Side-chain changes in a minibinder against a Flavobacterium lipocalin-like protein

The binder covers a two-part surface of its target, a lipocalin-like domain-containing protein from Flavobacterium. One part is rich in acidic side chains, and the neighboring part is made of largely nonpolar strands.

Target sequence: MKKLFMVASMALAIVSLNSCGSDDGGNGGVSSAKLIGKWEHDTEKVTAAGQVLQPEQAYSENEPGCSKDYIQFAENGTFTLGDYWSSDCDLDTTAASWTIDGKDVTVSGTNVDTETFTVVSVSATKLKVKYVEAINGVNFTEEYTFTKAAQ

Starting binder: NPRARRKEKKLRRNKRIYYLITEIIEQIKDNIKELEELEKKVDEEEKKEVREQLSFLYSILPKMEELKEVFFKRIEAN

Predicted structure:
């Protein structure tokens, strides 16, 4: 029983996880109108080579006792990152530009590195995105969820 | 300085990921060891299942070691 339990209950007993390489339940794109607004960081998850490195947990960069870090999409193409970085809840904001092609959002500007992420899903209250990087033929994926902030 | 703070956030992320990869590599190695011992003790039908799991772990371990090296280099670059 101990051997069988060890095989079944090890973290890599989830080795038989489908390495969920595709979550494109649809390819019709994302309405940019649904993205407009302020989104507060909620959870993060890390997967590599089909293995869960970090299960879904609270976004680690949210400063305890402060408002949540956020991203904001404006109709005029402005993208804003909000970072509460200190125990005094000091806020840094960084302005950038965003565009969307299908489900893929690209953020660029002089104050950010250019990055592309995929919108996995968006509703009136929740946003889920993923960053996928191919590292020497290994897919490295970060998933983030957000909750819609009050206006 | 907001740019410096974003760089520090990225470094913290890279370090966290490096330690997660390190931890999972140790778990893979431990699972391989346990499955290799189990293979010696089970019947031929169960041996096939154990060997399939071992084959998968043997294939994934070098990918994780390579990923670990990439994140180590990213940490050094900062």
């Amino acid at each position: 029983m101990k051997k069988l339990f060890m095989v079944a209950s090890m973290a890599l007993a989830i080795v038989s996880l489908n390495s969920c390489g595709s979550d494109d339940g649809g390819n019709g794109g994302v309405s940019s109108a649904k993205l407009i607004g302020k989104w507060e960081h909620d959870t993060e998850k890390v997967t590599a080579a089909g293995q869960v490195l970090q299960p879904e947990q609270a976004y680690s960069e949210n400063e305890p006792g402060c408002s949540k870090d956020y991203i904001q999409f404006a109709e005029n193409g402005t993208f804003t990152l909000g970072d509460y970085w200190s125990s005094d809840c000091d806020l840094d904001t960084t302005a950038a530009s965003w565009t969307i092609d299908g489900k893929d959002v690209t953020v660029s500007g002089t104050n950010v590195d250019t990055e592309t992420f995929t919108v996995v899903s968006v509703s009136a209250t929740k946003l889920k995105v993923k960053y996928v990087e191919a590292i020497n033929g290994v897919n490295f994926t970060e998933e983030y969820t957000f909750t819609k902030a009050a206006q | 300085n907001p740019r410096a703070r974003r760089k520090e956030k990225k470094l913290r992320r890279n370090k966290r990921i490096y330690y997660l990869i390190t931890e999972i590599i140790e778990q893979i190695k431990d699972n391989i060891k346990e499955l290799e011992e189990l293979e010696k003790k089970v019947d031929e039908e169960e041996k096939k299942e154990v060997r399939e799991q071992l084959s998968f772990l043997y294939s994934i371990l070098p990918k994780m070691e390579e990923l670990k090296e990439v994140f180590f280099k990213r940490i050094e670059a900062n």

The binder has 78 residues in two helices. Arginines and lysines early in helix 1 face acidic target residues, including E61, D83 and D92. The middle of that helix joins helix 2 in covering target A48, L53, I135 and F140.

All structures here, and all effects of substitutions, are computational predictions rather than measurements. Each variant is made from the current lead, initially the starting binder, and compared with it. Substitutions are always in the binder, and because they come in groups, explanations are inferences.

1. What does P2Q/F56R/F71M do to the starting binder? It is predicted to bind worse and is set aside. At the tip of helix 1, Q2 keeps proline's contact with target D92 and adds hydrogen bonds to T94 and the T93 backbone. In helix 2, R56 leaves target Q51 for V15, while M71 only grazes target F140, where phenylalanine rested. The lost packing may outweigh the new hydrogen bonds.

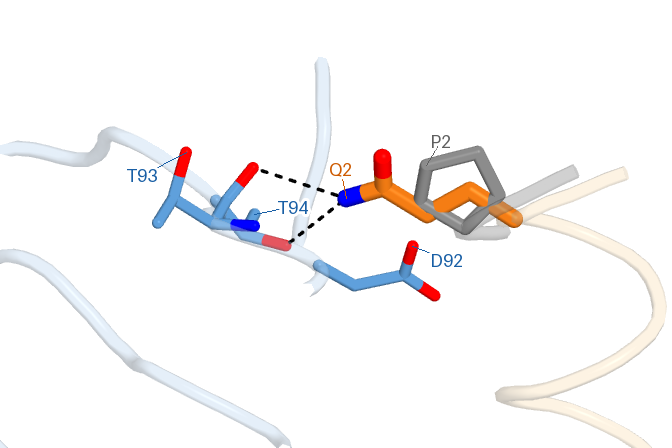
P2Q beside target D92, T93 and T94, with the old side chain gray, the new one orange and target residues blue. Each close-up shows one of several predicted models, with close polar atoms joined by dashes; the discussion ignores those that don't recur across predictions.

2. How does I24Q/E34Q/M64F compare? The calculation favors it, and it becomes the current lead. In helix 2, M64 lay against target A48 and Q51, whereas F64 also reaches A49 and L53. A broad, rigid ring plausibly covers this patch more fully than a flexible chain. In helix 1, Q24 retains isoleucine's contact with target L53, and position 34 stays marginal. No substitution can claim the gain alone.

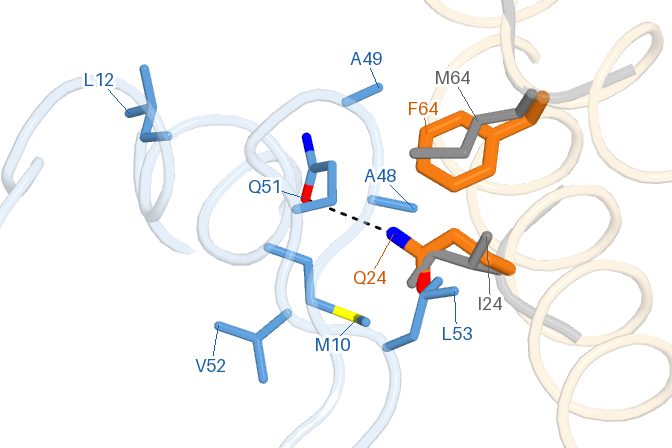
M64F and I24Q near target A48, A49, Q51 and L53.

3. What follows from I17L/E49R/I60N? The result is a poorer predicted binder. L17 in helix 1 still meets target F140 and adds V46, but N60 in helix 2 largely gives up isoleucine's contact with target Q51. Position 49 has no steady partner either way. Elsewhere, binder R6 loses its hydrogen bond to the target N111 backbone and pairs with D83. These mixed changes identify no single cause.

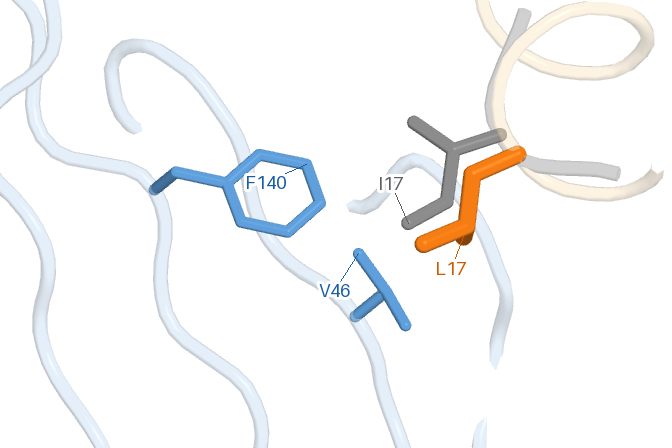
I17L with target V46 and F140.

4. Does R16K/E66Q/F71Y change the prediction? It comes out about level, so the lead stays. K16 in helix 1 keeps arginine's hydrogen bond to target Q54, adds one to S60 and forms a salt bridge with E44. Position 66 remains peripheral, near target N136. Y71 leaves target I135 but stays on F140, suggesting that another aromatic ring can serve there.

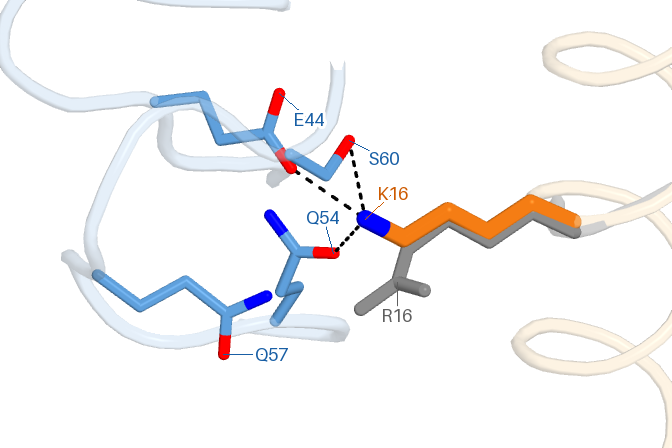
R16K among target E44, Q54, Q57 and S60.

5. Where does P2R/Q24N/F64N stand? It is disfavored by the calculation. R2 stays on target D92 and adds a hydrogen bond to the T93 backbone, while N24 stays on target L53 and bonds to Q51. N64 also bonds to target Q51, but surrenders the ring's packing across A48, A49, Q51 and L53. So short a polar side chain probably leaves too much of that patch uncovered.

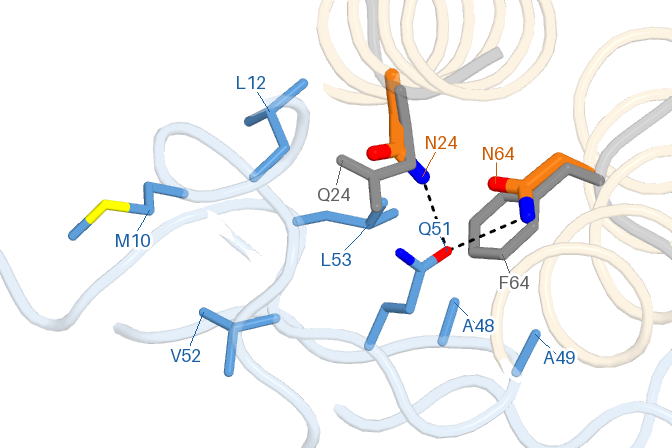
F64N and Q24N near target A48, A49, Q51 and L53.

6. What is the effect of N31R/I60M/F64Y? Predicted binding is essentially unchanged, and the lead is kept. Y64 has a narrower footprint than phenylalanine, but it rests on target A48 and hydrogen-bonds to that residue's backbone, which may compensate. M60 moves from target Q51 to A49. Position 31 in helix 1 only brushes the target's N-terminal segment, as either asparagine or arginine.

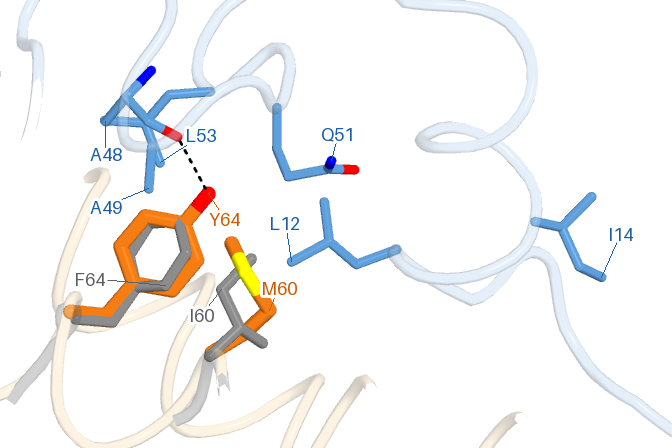
F64Y and I60M near target A48, A49, Q51 and L53.

7. How does E49D/V70H/R74H, all in helix 2, fare? It is neither favored nor disfavored, and is not carried forward. H70 takes over valine's contact with target I135, and position 49 still lacks a steady partner. H74 loses arginine's salt bridge to target E133. That ion pair seems dispensable, although new packing by binder I21 on target L53 and binder L67 on target A48 could mask a cost.

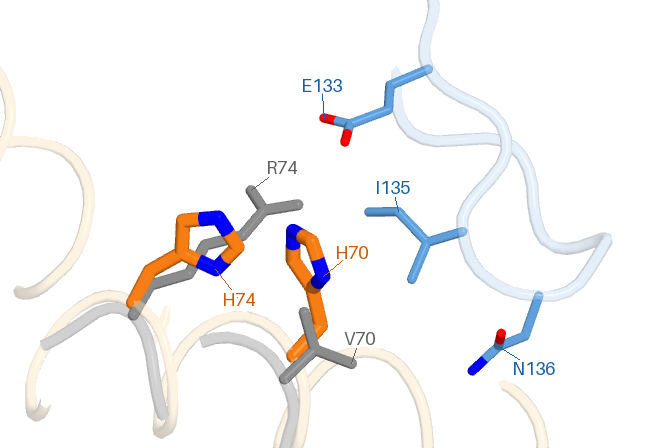
V70H and R74H beside target E133, I135 and N136.

8. What happens with R5W/L57I/F71N? This variant is predicted to bind far worse. W5 in helix 1 still lies against target W85 and hydrogen-bonds to D83, but a neutral ring cannot replace arginine's salt bridge to D92. N71 loses phenylalanine's hold on target I135 and F140. Losses on both the acidic and nonpolar surfaces likely overwhelm the contact that I57 gains with target M10.

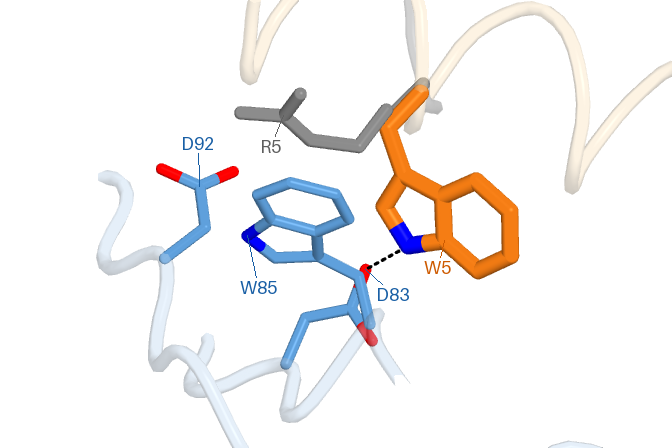
R5W with target D83, W85 and D92.

9. What does the calculation make of L20M/E46H/V50I? It finds little difference, and the lead stands. M20 in helix 1 covers target L53 and Q54 just as leucine does, as might be expected of a similarly sized nonpolar chain. In helix 2, H46 loses only a glancing contact with target K2, and position 50 has no steady contact before or after.

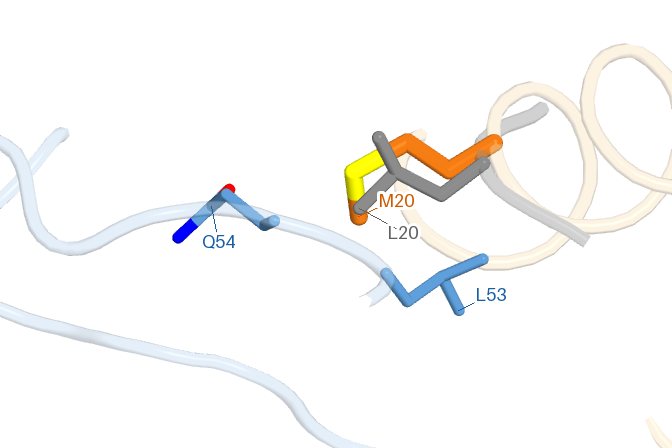
L20M against target L53 and Q54.

10. How does R5K/Q53F/E66D measure up? It is a poorer predicted binder. K5 preserves both the packing on target W85 and the salt bridge to D92, yet binder P2 loses target D92, and binder R6 loses its hydrogen bonds to target T94 and N111. F53 in helix 2 trades glutamine's contact with target A8 for a faint one with S9, and position 66 stays peripheral. Keeping the charge at position 5 does not ensure that neighboring contacts survive.

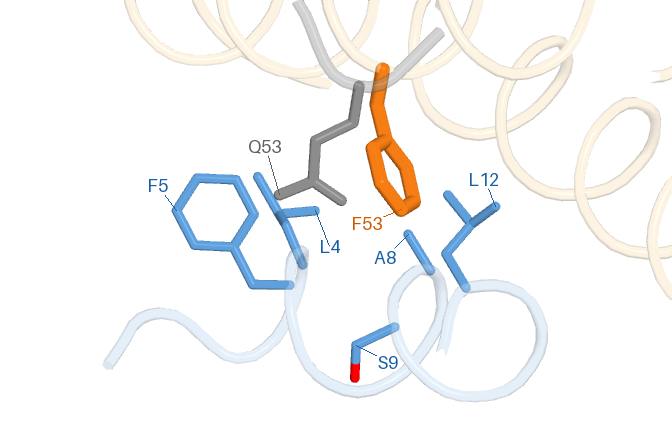
Q53F near target L4, F5, A8, S9 and L12.

11. What comes of I17L/E46G/L67Y? The calculation disfavors it. In helix 2, L67 sat on target I135 and V138. Y67 keeps I135, leaves V138, reaches A48 and F140, and hydrogen-bonds to the A49 and N139 backbones. L17 again adds target V46 to F140, while G46 loses a slight touch on target K2. These contacts do not explain the decline, though glycine may destabilize the helix, and both variants containing I17L fall short.

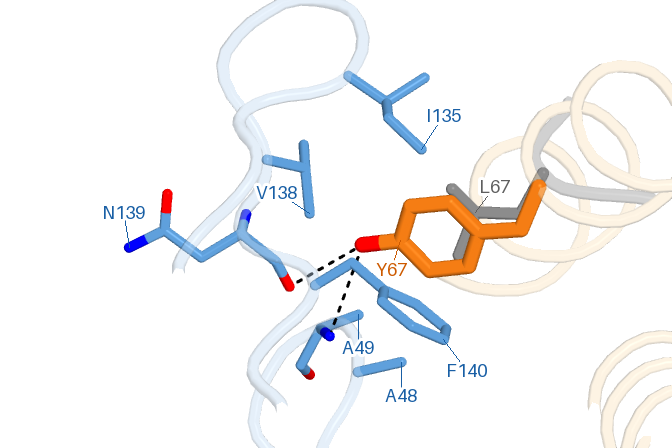
L67Y among target A48, A49, I135, V138, N139 and F140.

12. What is predicted for R5L/K63T/F64M? Binding is predicted to be far worse. L5 lies against target W85 and D92 but has no charge for a salt bridge. T63 keeps lysine's contact with target V138, while M64 only skims the A48, A49, Q51 and L53 patch that phenylalanine covered. Binder R6, K9 and L67 also shed contacts, so both parts of the interface appear to loosen.

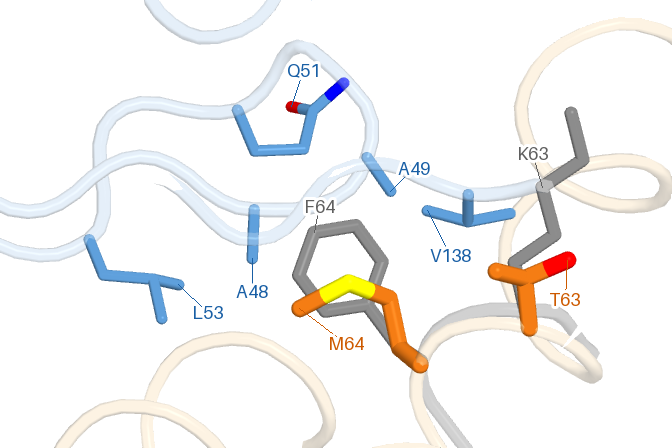
F64M and K63T near target A48, A49, Q51, L53 and V138.

13. How does D43G/E46W/F64V turn out? It is predicted to bind worse, and the binder shifts on the target. V64 retains only a faint contact with target A49, probably because valine is too short to span the ring's patch. W46 settles against target K2, which glutamate merely brushed. Position 43, in the loop between the helices, has no steady target contact in either form.

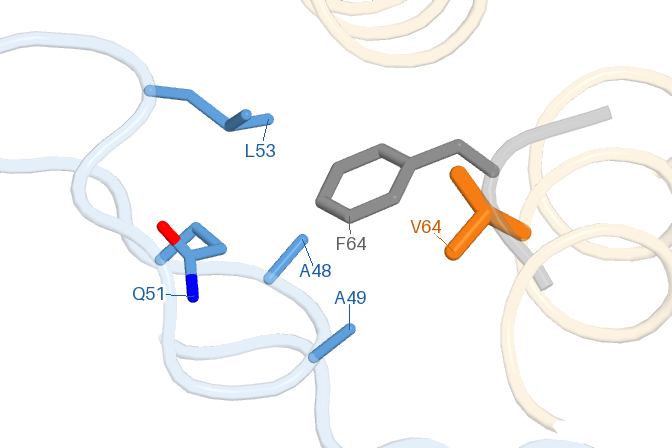
F64V beside target A48, A49, Q51 and L53.

14. Where does E49L/I60N/F64Q land? It roughly ties with the lead, which is retained. Q64 covers less than phenylalanine but, like tyrosine earlier, rests on target A48 and bonds to its backbone. N60 keeps the contact with target Q51 and hydrogen-bonds to both Q51 and the A49 backbone, while position 49 remains without a partner. Well-placed polar groups can apparently offset lost ring packing here.

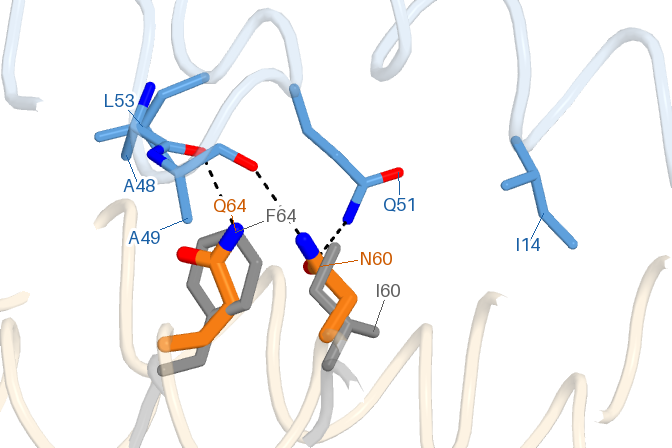
F64Q and I60N near target I14, A48, A49, Q51 and L53.

15. What does L35S/V50L/F64P produce? It yields a poorer predicted binder. P64 leaves phenylalanine's patch and only grazes target I14. Proline also lacks the backbone NH needed for helical hydrogen bonding, so it may distort helix 2. S35 in helix 1 nearly loses leucine's contact with target V7, and binder Q24 comes off target L53. L50 gains target L4, apparently too little to compensate.

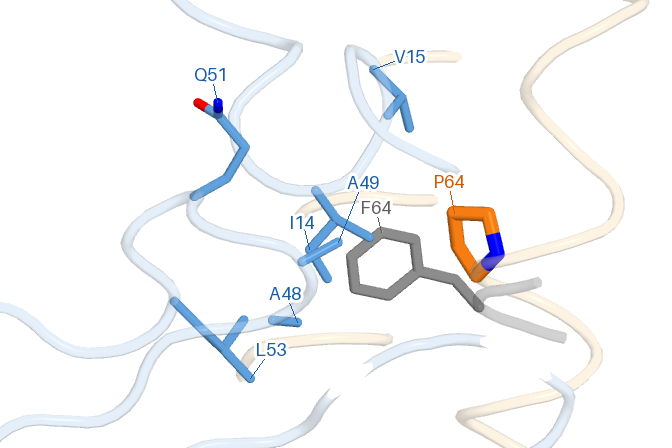
F64P with target I14, V15, A48, A49, Q51 and L53.

16. How does R13K/I60L/K63Q perform? It is predicted to bind better and becomes the current lead. K13 in helix 1 preserves arginine's packing and salt bridge with target E142, and L60 stays on target Q51. Q63 keeps lysine's contact with target V138 and adds A49, linking two stretches of the surface. That may help, but binder F64 loses target L53, and the contacts only partly account for the gain.

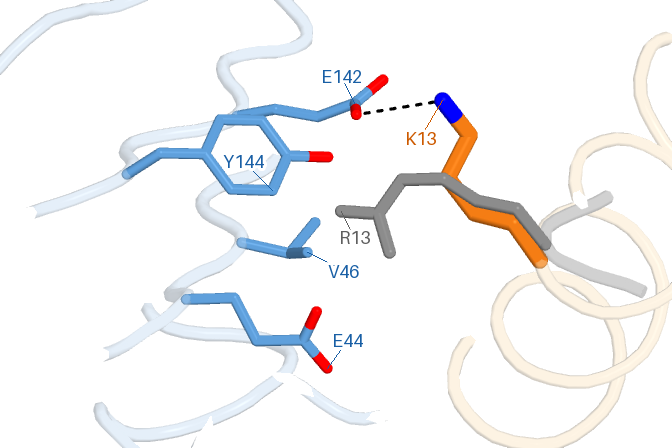
R13K among target E44, V46, E142 and Y144.

17. What does Q24L/L35Y/L67G do to this lead? The calculation strongly disfavors it. L24 keeps the contact with target L53, and Y35 extends from target V7 to L4 and A8, bonding to the A8 backbone. G67, however, has no side chain to replace leucine on target I135 and V138. Binder I17, L60 and Q63 also lose contacts, suggesting that a gap or a more flexible helix unsettles the surrounding packing.

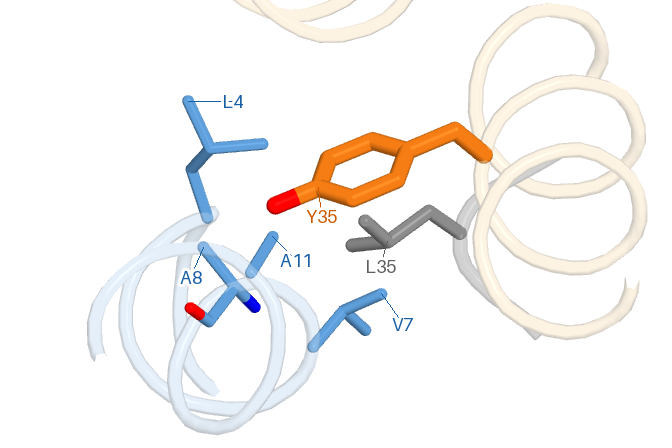
L35Y beside target L4, V7, A8 and A11.

18. What is the result of I17A/I21Y/L60V? It is a much poorer predicted binder. The shortened A17 loses target F140, and V60 loses target Q51. Y21 in helix 1 spreads from target L53 onto A48 and F140, but binder Q63 comes off target A49. One enlarged side chain seemingly cannot make up for trimming two others.

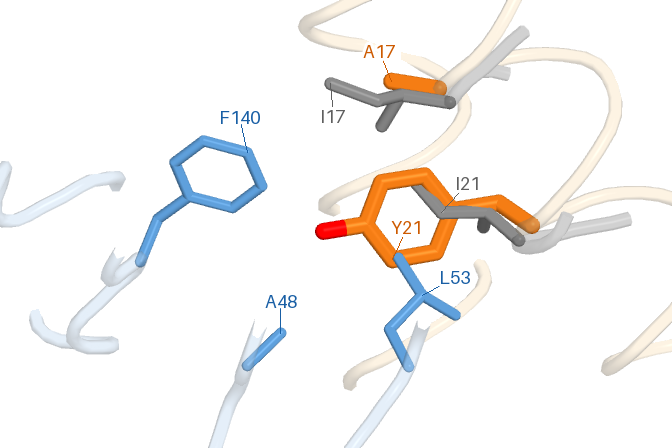
I21Y and I17A with target A48, L53 and F140.

The best design overall is variant 16, which combines I24Q/E34Q/M64F with R13K/I60L/K63Q. It is predicted to bind far better than the starting binder, and its interface is modelled with confidence.

Final binder: NPRARRKEKKLRKNKRIYYLITEQIEQIKDNIKQLEELEKKVDEEEKKEVREQLSFLYSLLPQFEELKEVFFKRIEAN

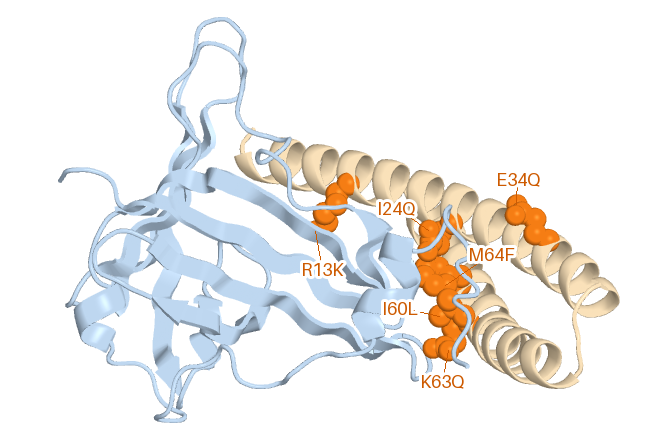
The final complex, with the target pale blue, the binder pale orange and side chains that differ from the start as orange spheres.

On the target's acidic surface, the predictions favor positive side chains along binder helix 1. R5 pairs with target D92 and rests on W85, K9 meets D69 and D83, K10 meets D113, R12 meets E61, K13 meets E142 and R16 meets E44. Lysine appears acceptable at positions 13 and 16. Arginine is the safest choice at 5, where both neutral replacements occur in far poorer predicted binders.

On the nonpolar strands, the predictions favor close coverage: isoleucine at binder position 17 and an aromatic ring at 71 against target F140, leucine at 67 on target I135 and V138, and leucine or methionine at 20 on target L53. Around target A48, A49 and Q51, the preferred binder set is L60, Q63 and F64, with Q24 on neighboring L53. Tyrosine or glutamine at 64 can hold level when bonded to the target A48 backbone.

The calculations argue against glycine or proline within helix 2, and against short side chains at 17, 64, 67 and 71. Extra contacts at binder position 2 or with the target's N-terminal segment do not rescue variants that give up this central packing. Since every variant combines substitutions, these are predicted preferences for groups of residues, with individual contributions still uncertain.